# A nanobody against an ACB domain-containing protein

The site on this ACB domain-containing protein mixes acidic, basic and hydrophobic side chains across two helical stretches and a loop. A binder has to cover the hydrophobic surface while accommodating charges of both signs, which are costly to bury without a partner. All structures and outcomes here are computer predictions, untested by experiment.

Target sequence: MSLDNRFQKVADEIRRLKTKPDDEDLLEIYGLYKQATMGDINRDRSLLSIEDLKGRAKWEAWHLMKGIKQDEAKEQYIYKAQKLIEEIGLK

Starting nanobody: QVQLQESGGGLVQAGGSLRLSCVASGRSSRSASRVWFRQAPGKERKFVAAIIGRFTEYAESVKGRFTISRDNAKNTVHLQMNSLKPEDTAVYYCHSISFSDEEDYWGKGTQVTVSS

Co-folded model of the target and the binder:
């Protein structure tokens, strides 16, 4: 199975977790997903309102992945997603 | 459903310290993101501090004086408030938010009064 097919498979499966992961895991998986699909973040944090707390946390989670190549981010995403699936289970 | 209980408010002299706690109970037993807001009489509710996953954020007016932290073992978020000023006087509200939930929960608030 190709890297892209493996990546998409776990991305679909994550939406079927029995229970939601905690916010730390959700933000990590979000950051890896954005890095994998879009590459390095190119938005200024200063354009987000202080009141957009979820948006700022998402920005930080994606920014943390800066410099990771997209294919490497796909591999890291797959690894993290599989660990969550093993720990939580699918519907 | 999630229930939030704030505690730790009270009367304190300027320059003093207080530590607020926000305990989550009900179906939310995990480390969830928490936000502290405050509301002075006749004013709008204003953002104070947040802990969202591993990230923290502070209103400019409290940076360096307030510290938000999480105690995962007790499903509790704390707000350590040092160097308190009369303008910190307000009802402090804990707010539970989650990226995977559609519903937000609010506590009933705890009064903080800073006298000069």
């Amino acid at each position: 199975m190709s890297l892209d097919n493996r990546f998409q498979k776990v991305a679909d499966e994550i939406r079927r977790l029995k229970t939601k992961p905690d916010d730390e895991d959700l933000l990590e998986i979000y950051g890896l997903y954005k890095q994998a699909t879009m590459g390095d973040i190119n938005r200024d944090r200063s354009l987000l309102s202080i009141e957009d707390l979820k948006g700022r946390a998402k920005w930080e989670a994606w920014h943390l992945m800066k410099g990771i190549k997209q294919d490497e981010a796909k591999e890291q995403y797959i690894y993290k997603a599989q660990k969550l699936i093993e720990e939580i289970g699918l519907k | 459903q999630v229930q939030l209980q704030e505690s730790g408010g009270g009367l304190v002299q300027a320059g003093g310290s207080l530590r607020l706690s926000c305990v989550a109970s009900g179906r939310s037993s995990r480390s969830a993101s928490r936000v502290w807001f405050r509301q002075a009489p006749g004013k709008e509710r204003k953002f104070v501090a947040a802990i969202i996953g591993r990230f923290t954020e502070y209103a400019e007016s409290v940076k360096g004086r307030f510290t938000i932290s999480r105690d995962n073992a007790k499903n509790t978020v704390h707000l350590q408030m040092n160097s308190l000023k009369p303008e910190d006087t307000a009802v402090y509200y804990c707010h539970s938010i989650s990226f995977s939930d559609e519903e937000d929960y609010w506590g009933k608030g705890t009064q903080v009064t800073v006298s000069s």

Numbering runs sequentially along each chain and follows no antibody scheme. Each mutant was made from, and compared with, the best design so far, called the reference. All mutations were in the binder.

## CDR1 and CDR3 around target Asp23

The first mutant changed alanine 32 to arginine in CDR1, where the alanine only grazed target Asp23. Against the starting design, this was predicted to give a better binder, and it became the reference. Arg32 also made little contact, but binder Ser31 now packed on target Asp22, and the backbones of binder Ser31 and Phe99 hydrogen-bonded to Asp23. A salt bridge from framework Arg70 to target Glu24 was lost. The benefit may have come from loop positioning or from positive charge near an acidic patch.

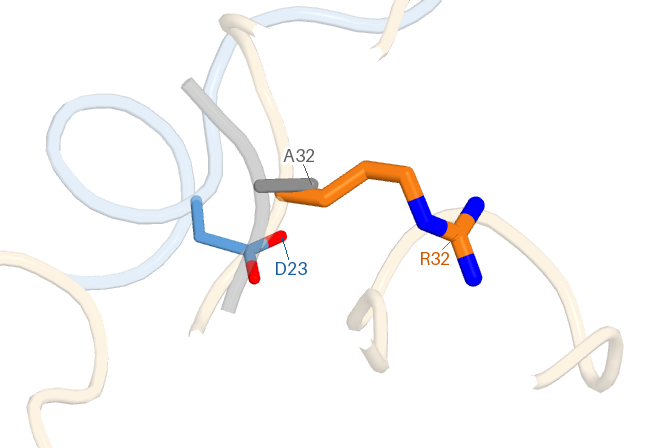
Alanine 32 to arginine beside target Asp23, with the old side chain gray, the new one orange and target residues blue. Dashes in these pictures mark polar contacts in a single prediction; the text counts only contacts that most of the models share.

Serine 33 to glutamine replaced a CDR1 residue that hydrogen-bonded to target Asp23 through both side chain and backbone. In the model, this greatly hindered binding. No reliable pose emerged. Glutamine can donate hydrogen bonds too, but was probably too long for so close an approach.

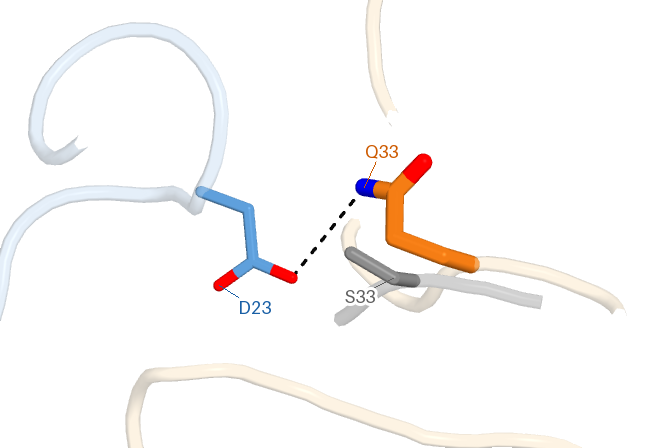
Serine 33 to glutamine, with target Asp23.

Phenylalanine 99 to valine shrank a CDR3 side chain that lay against target Asp23, Leu27, Lys54 and Lys58. Once it was introduced, predicted binding was about as tight as before, and the reference stood. Val99 gave up the lysines but kept Asp23, Leu27 and the backbone hydrogen bond, suggesting that the ring's extra reach was dispensable.

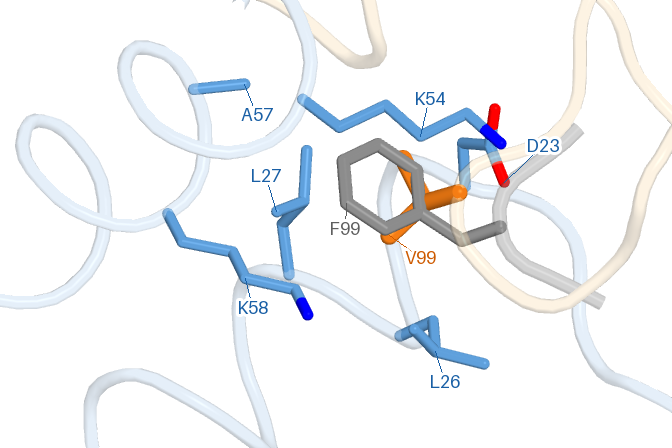
Phenylalanine 99 to valine, with target Asp23, Leu27, Lys54 and Lys58 among the residues drawn.

Serine 31 to arginine altered the CDR1 residue that packed on target Asp22 and shared a backbone hydrogen bond with Asp23. Our calculations indicated that it was roughly neutral toward complex formation, and it was not kept. Arg31 still rested on Asp22 but lost the hydrogen bond and formed no salt bridge.

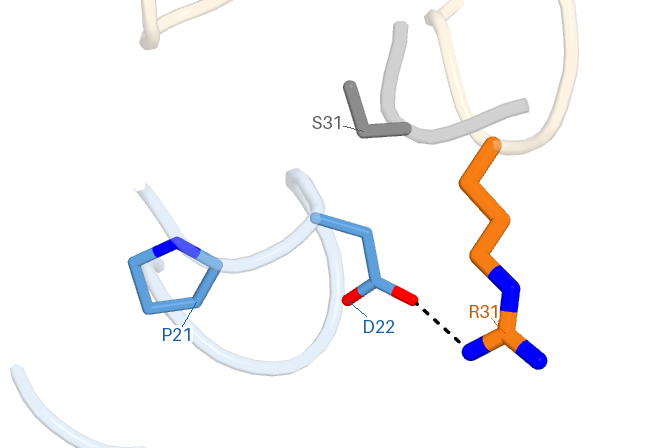
Serine 31 to arginine, with target Pro21 and Asp22.

## CDR2 on the target helix, and the CDR3 contacts

One mutant combined glutamate 57 to phenylalanine in CDR2 with phenylalanine 99 to leucine. Binder Glu57 had formed salt bridges with target Arg45 and Arg56, while Phe99 spanned target Asp23, Leu27, Lys54 and Lys58. Against the reference, the pair was predicted to make a better binder, and both were carried forward. Phe57 packed on target Arg56, Ala57 and Glu60, and Leu99 kept the earlier contacts except Lys58. A ring covering the helix may be worth more than exposed salt bridges, although neither mutation was tested alone.

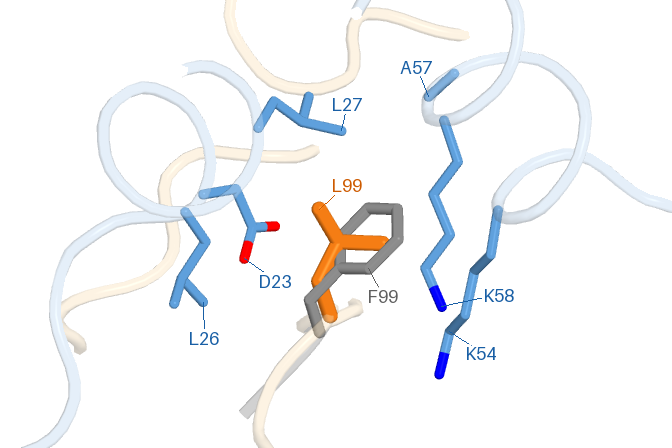
Phenylalanine 99 to leucine, with target Asp23, Leu26, Leu27, Lys54, Ala57 and Lys58.

Phenylalanine 57 to aspartate was paired with serine 100 to alanine. The ring had covered target Arg56, Ala57 and Glu60, and CDR3 Ser100 had packed on target Lys20 with a backbone hydrogen bond. Together they were computed to hinder binding severely. Ala100 preserved the Lys20 contacts, whereas Asp57 exchanged the ring's packing for a salt bridge to Arg56, making position 57 the likelier cause.

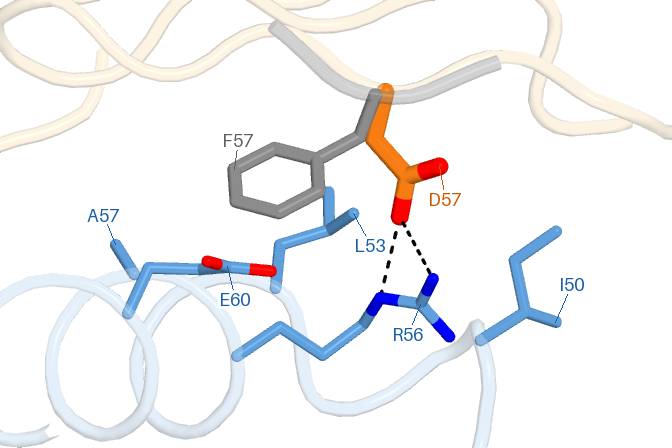
Phenylalanine 57 to aspartate, with target Arg56, Ala57, Glu60 and nearby residues.

Phenylalanine 55 to aspartate replaced the CDR2 ring lying on target Leu27, Glu60 and Ala61. With this change, the nanobody became a far weaker binder in the prediction. It could not be placed with confidence. Aspartate presumably left hydrophobic surface uncovered while bringing negative charge toward Glu60.

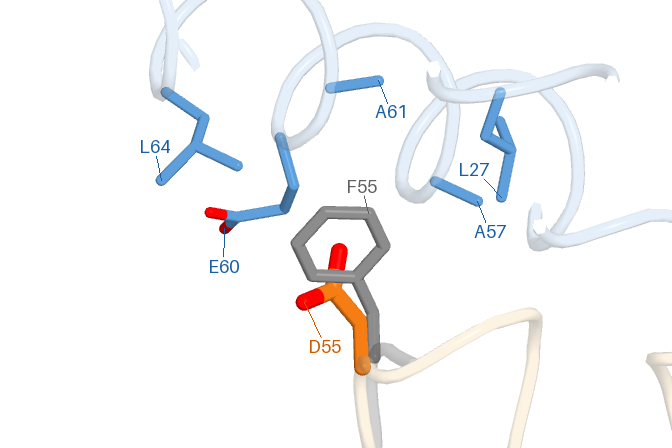
Phenylalanine 55 to aspartate, laid onto the earlier design's pose, with target Leu27, Ala57, Glu60, Ala61 and Leu64.

Phenylalanine 57 to valine put a smaller hydrophobic residue in place of the ring on target Arg56, Ala57 and Glu60. Our calculations indicated that this disfavored complex formation. Val57 only brushed target Ile50, Leu53 and Arg56. Hydrophobicity alone was apparently insufficient without the ring's reach and breadth.

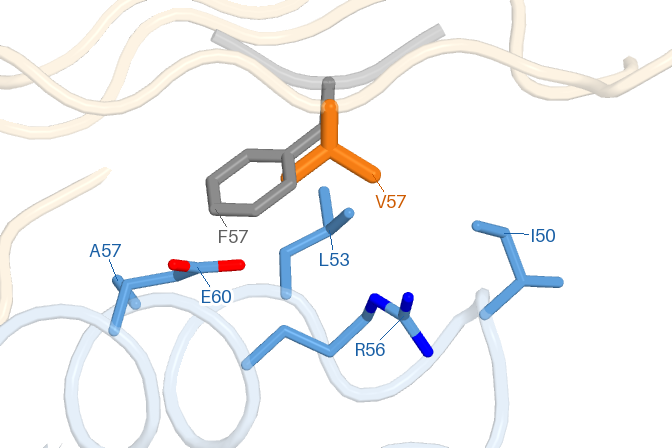
Phenylalanine 57 to valine, with target Ile50, Leu53, Arg56, Ala57 and Glu60.

Serine 100 to alanine was then made alone, at the contact with target Lys20. The predicted result was a better binder than the reference, which it replaced. Ala100 still packed on Lys20, though without the backbone hydrogen bond, and binder Ser31 and Ser33 regained backbone bonds to target Asp23. A methyl group may suit the lysine's aliphatic stem better than a hydroxyl does. The result also pointed to Asp57 as the liability in the earlier pair.

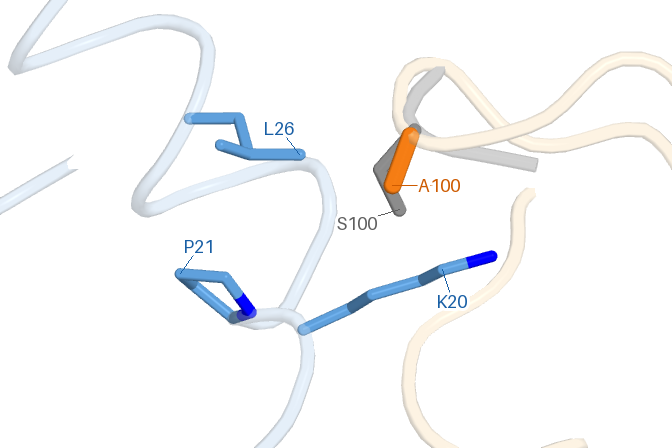
Serine 100 to alanine, with target Lys20, Pro21 and Leu26.

## The acidic patch and its borders

Serine 33 to arginine was combined with glycine 53 to tyrosine in CDR2. Ser33 had hydrogen-bonded to target Asp23, and Gly53 had lightly touched target Asp23, Glu24 and Leu27. For this binder, the pair was predicted to hinder binding badly. No dependable pose was found. Both mutations added bulk where space was probably scarce, and their effects could not be separated.

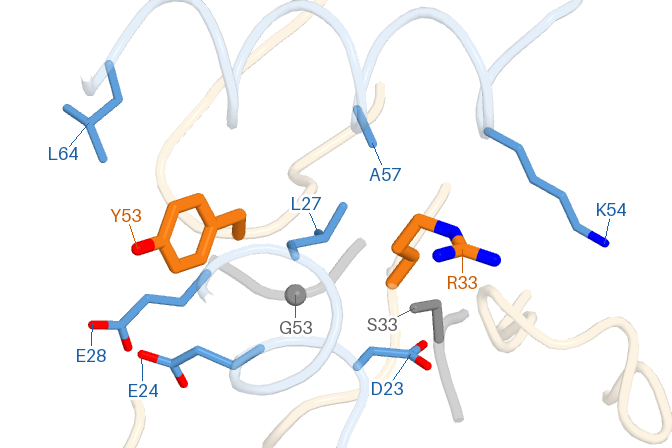
Glycine 53 to tyrosine and serine 33 to arginine, with target Asp23, Glu24, Leu27 and surrounding residues.

Serine 98 to lysine changed a CDR3 residue whose backbone hydrogen-bonded to target Lys54. Once it was introduced, modelled binding became weaker. That bond survived, but the lysine added no contact, and binder Ser31 and Ser33 lost their backbone bonds to target Asp23. A long, positive side chain may fit poorly near target Lys20 and Lys54.

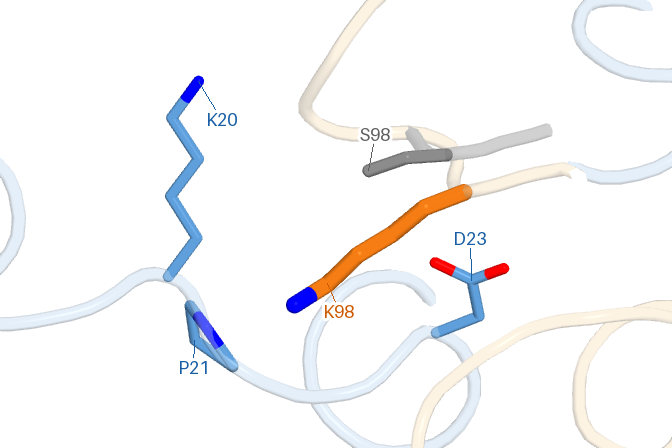
Serine 98 to lysine, with target Lys20, Pro21 and Asp23.

Arginine 54 to glycine came with phenylalanine 57 to glutamate, both in CDR2. Binder Arg54 had formed a salt bridge with target Glu24, and Phe57 had covered target Arg56, Ala57 and Glu60. Our calculations indicated that the combination disfavored complex formation. Gly54 hardly reached Glu24. Glu57 restored the salt bridges to target Arg45 and Arg56 but sat near the like charge of Glu60. Either mutation could have contributed.

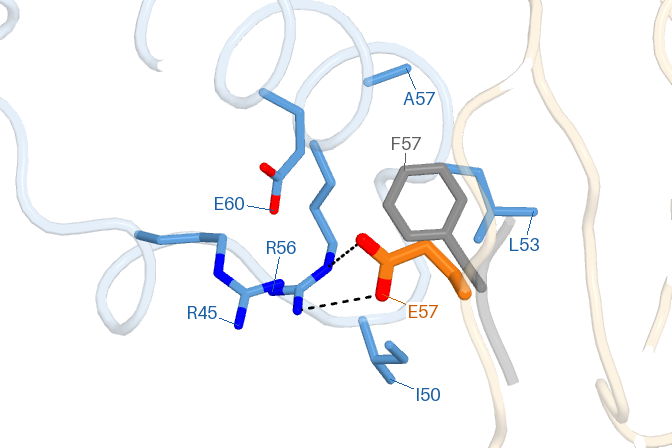
Phenylalanine 57 to glutamate, with target Arg45, Arg56, Glu60 and nearby residues.

Serine 98 to valine accompanied leucine 99 to arginine. Ser98 had supplied the backbone bond to target Lys54, and Leu99 had packed on target Asp23, Leu27 and Lys54. Against the reference, this was predicted to leave a much poorer binder. Val98 made no lasting contact. Arg99 left Leu27 for target Lys20 and the Pro21 backbone, and formed a salt bridge with Asp23. The new polar contacts apparently did not repay the lost packing and backbone bonds.

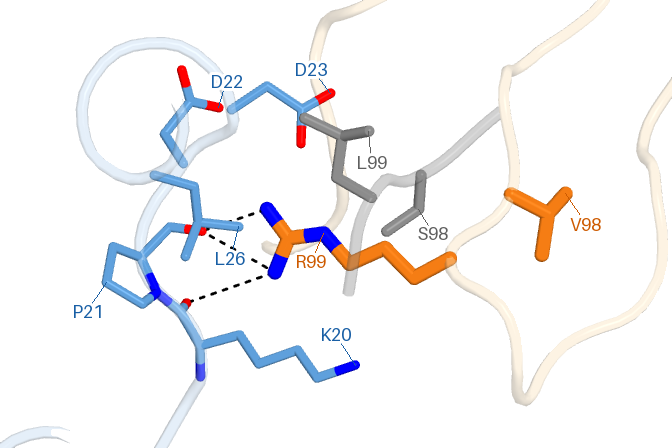
Leucine 99 to arginine and serine 98 to valine, with the old binder laid onto the new pose beside target Lys20 to Asp23 and Leu26.

## CDR1 and CDR3 along the target loop and adjoining helix

Serine 31 to arginine was revisited alongside leucine 99 to valine. Ser31 had contacted target Asp22 and the Asp23 backbone, and Leu99 had lain on target Asp23, Leu27 and Lys54. The pair helped predicted binding and became the reference. Arg31 kept the serine's contacts and added a hydrogen bond to the target Lys20 backbone. Val99 traded Lys54 for target Leu26, and binder Asp101 formed a salt bridge with Lys54. Arg31 and Val99 had each been neutral in an earlier design, so the gain may have depended on their pairing or on intervening mutations.

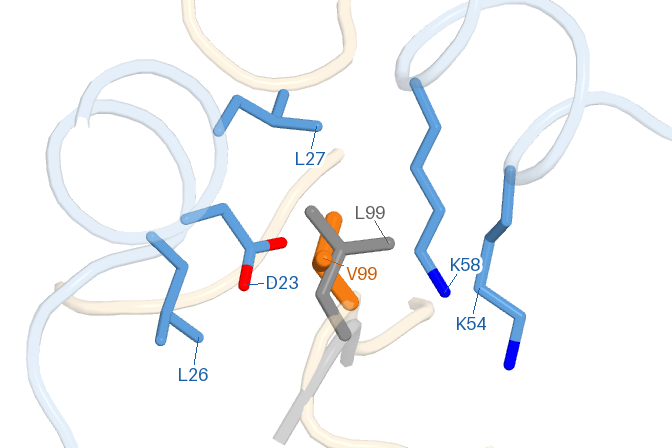
Leucine 99 to valine, with target Asp23, Leu26, Leu27, Lys54 and Lys58.

Glycine 53 to proline was combined with isoleucine 97 to tyrosine in CDR3. Gly53 had skimmed target Asp23, Glu24 and Leu27, and Ile97 had skimmed Asp23 and Lys54. With both in place, the nanobody became a far weaker binder in the model. Its position on the target was uncertain. Proline may have distorted CDR2, or tyrosine may have crowded the interface.

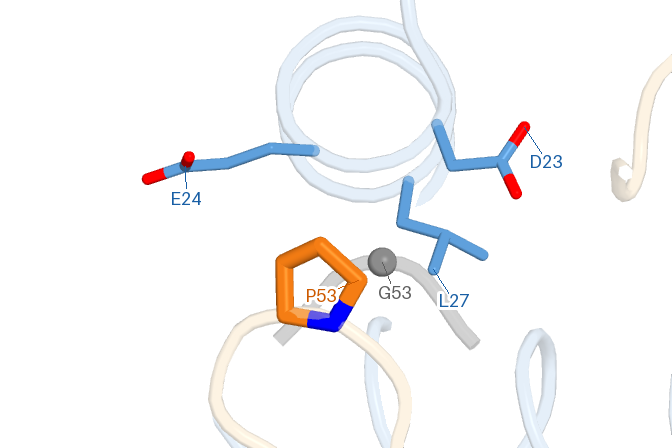
Glycine 53 to proline, with target Asp23, Glu24 and Leu27.

Arginine 31 to aspartate and arginine 32 to serine were made together. Arg31 had engaged target Lys20, Asp22 and Asp23, while Arg32 had scarcely touched Asp23. Our calculations indicated that these mutations disfavored complex formation. Ser32 hydrogen-bonded to Asp22, but Asp31 lost the arginine's contacts and sat close to both target aspartates. Charge repulsion was a plausible cause, though neither mutation was isolated.

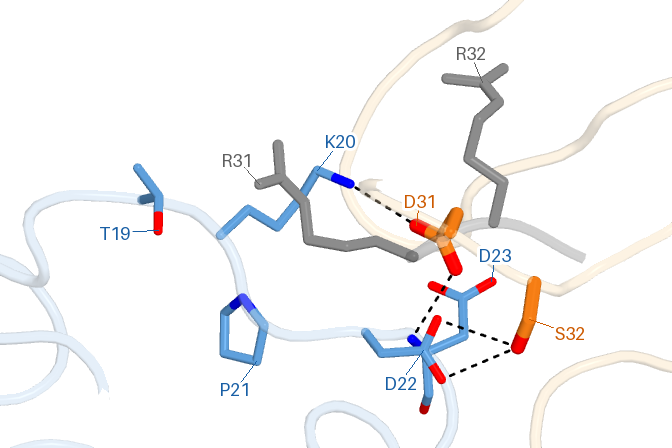
Arginine 31 to aspartate and arginine 32 to serine, with target Thr19 to Asp23.

Arginine 32 to tyrosine was paired with valine 99 to arginine. Arg32 had sat at the edge of target Asp23, and Val99 had packed on target Asp23, Leu26 and Leu27. The mutant was predicted to be a much poorer binder than the reference. Tyr32 found no stable contact. Arg99 again bonded to Asp23 and the target Pro21 backbone while leaving the leucines. Both Arg99 mutants carried a second mutation, but their shared pattern suggested a need for hydrophobic packing here.

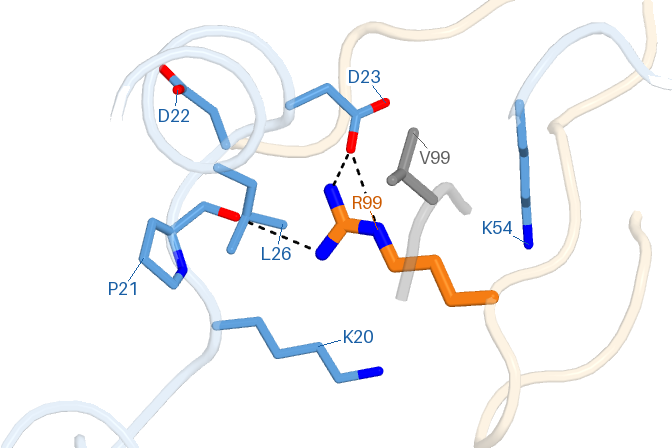
Valine 99 to arginine, with the old binder laid onto the new pose beside target Lys20 to Asp23, Leu26 and Lys54.

Serine 33 to lysine placed a positive charge at the residue hydrogen-bonded to target Asp23. For this binder, it was computed to hinder binding severely. As with glutamine and arginine here, no credible pose resulted, suggesting that fit mattered more than complementary charge.

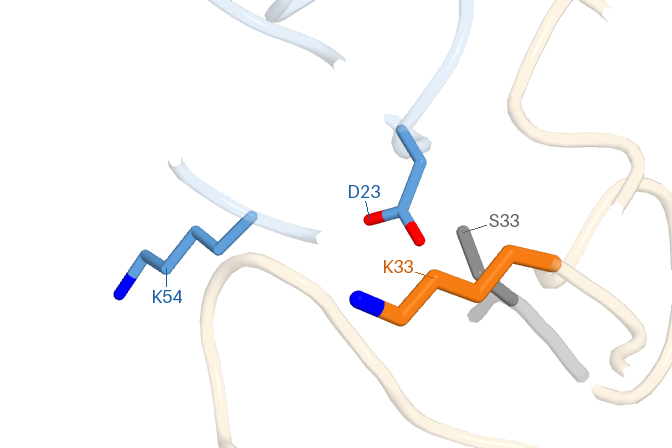
Serine 33 to lysine, with target Asp23 and Lys54.

## The whole interface

The best design carried serine 31 to arginine, alanine 32 to arginine, glutamate 57 to phenylalanine, phenylalanine 99 to valine and serine 100 to alanine. It was predicted to bind far better than the start, with a confidently modelled interface.

Final nanobody: QVQLQESGGGLVQAGGSLRLSCVASGRSSRRRSRVWFRQAPGKERKFVAAIIGRFTFYAESVKGRFTISRDNAKNTVHLQMNSLKPEDTAVYYCHSISVADEEDYWGKGTQVTVSS

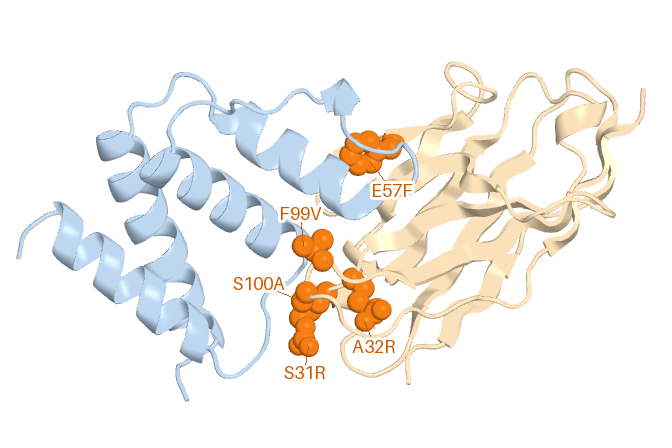
The final complex, with the target pale blue, the binder pale orange and side chains that differ from the start as orange spheres.

The predictions favored aromatic rings at binder positions 55 and 57, covering target Leu27 and the helix from Arg56 to Ala61. Beside them, binder Val35, Phe47, Ala50 and Ile52 packed on target Leu53, although these were never varied. Position 99 suited a hydrophobic residue on target Leu27, with valine large enough, and position 100 favored alanine against target Lys20.

Around target Asp23, the models favored the small, hydrogen-bonding Ser33, with arginines farther out at binder positions 31 and 32. The best design also retained Gly53 and Ser98, and its Asp101 and Glu102 paired with target Lys54 and Lys20, respectively.

The predictions argued against long side chains at binder position 33, acids at 55 or 57, valine at 57 and lysine at 98. With less certainty, because these came in pairs, they also disfavored arginine at 99, an acid at 31 and replacement of Gly53. Mutants that gained a salt bridge by giving up hydrophobic packing were consistently predicted to bind less well.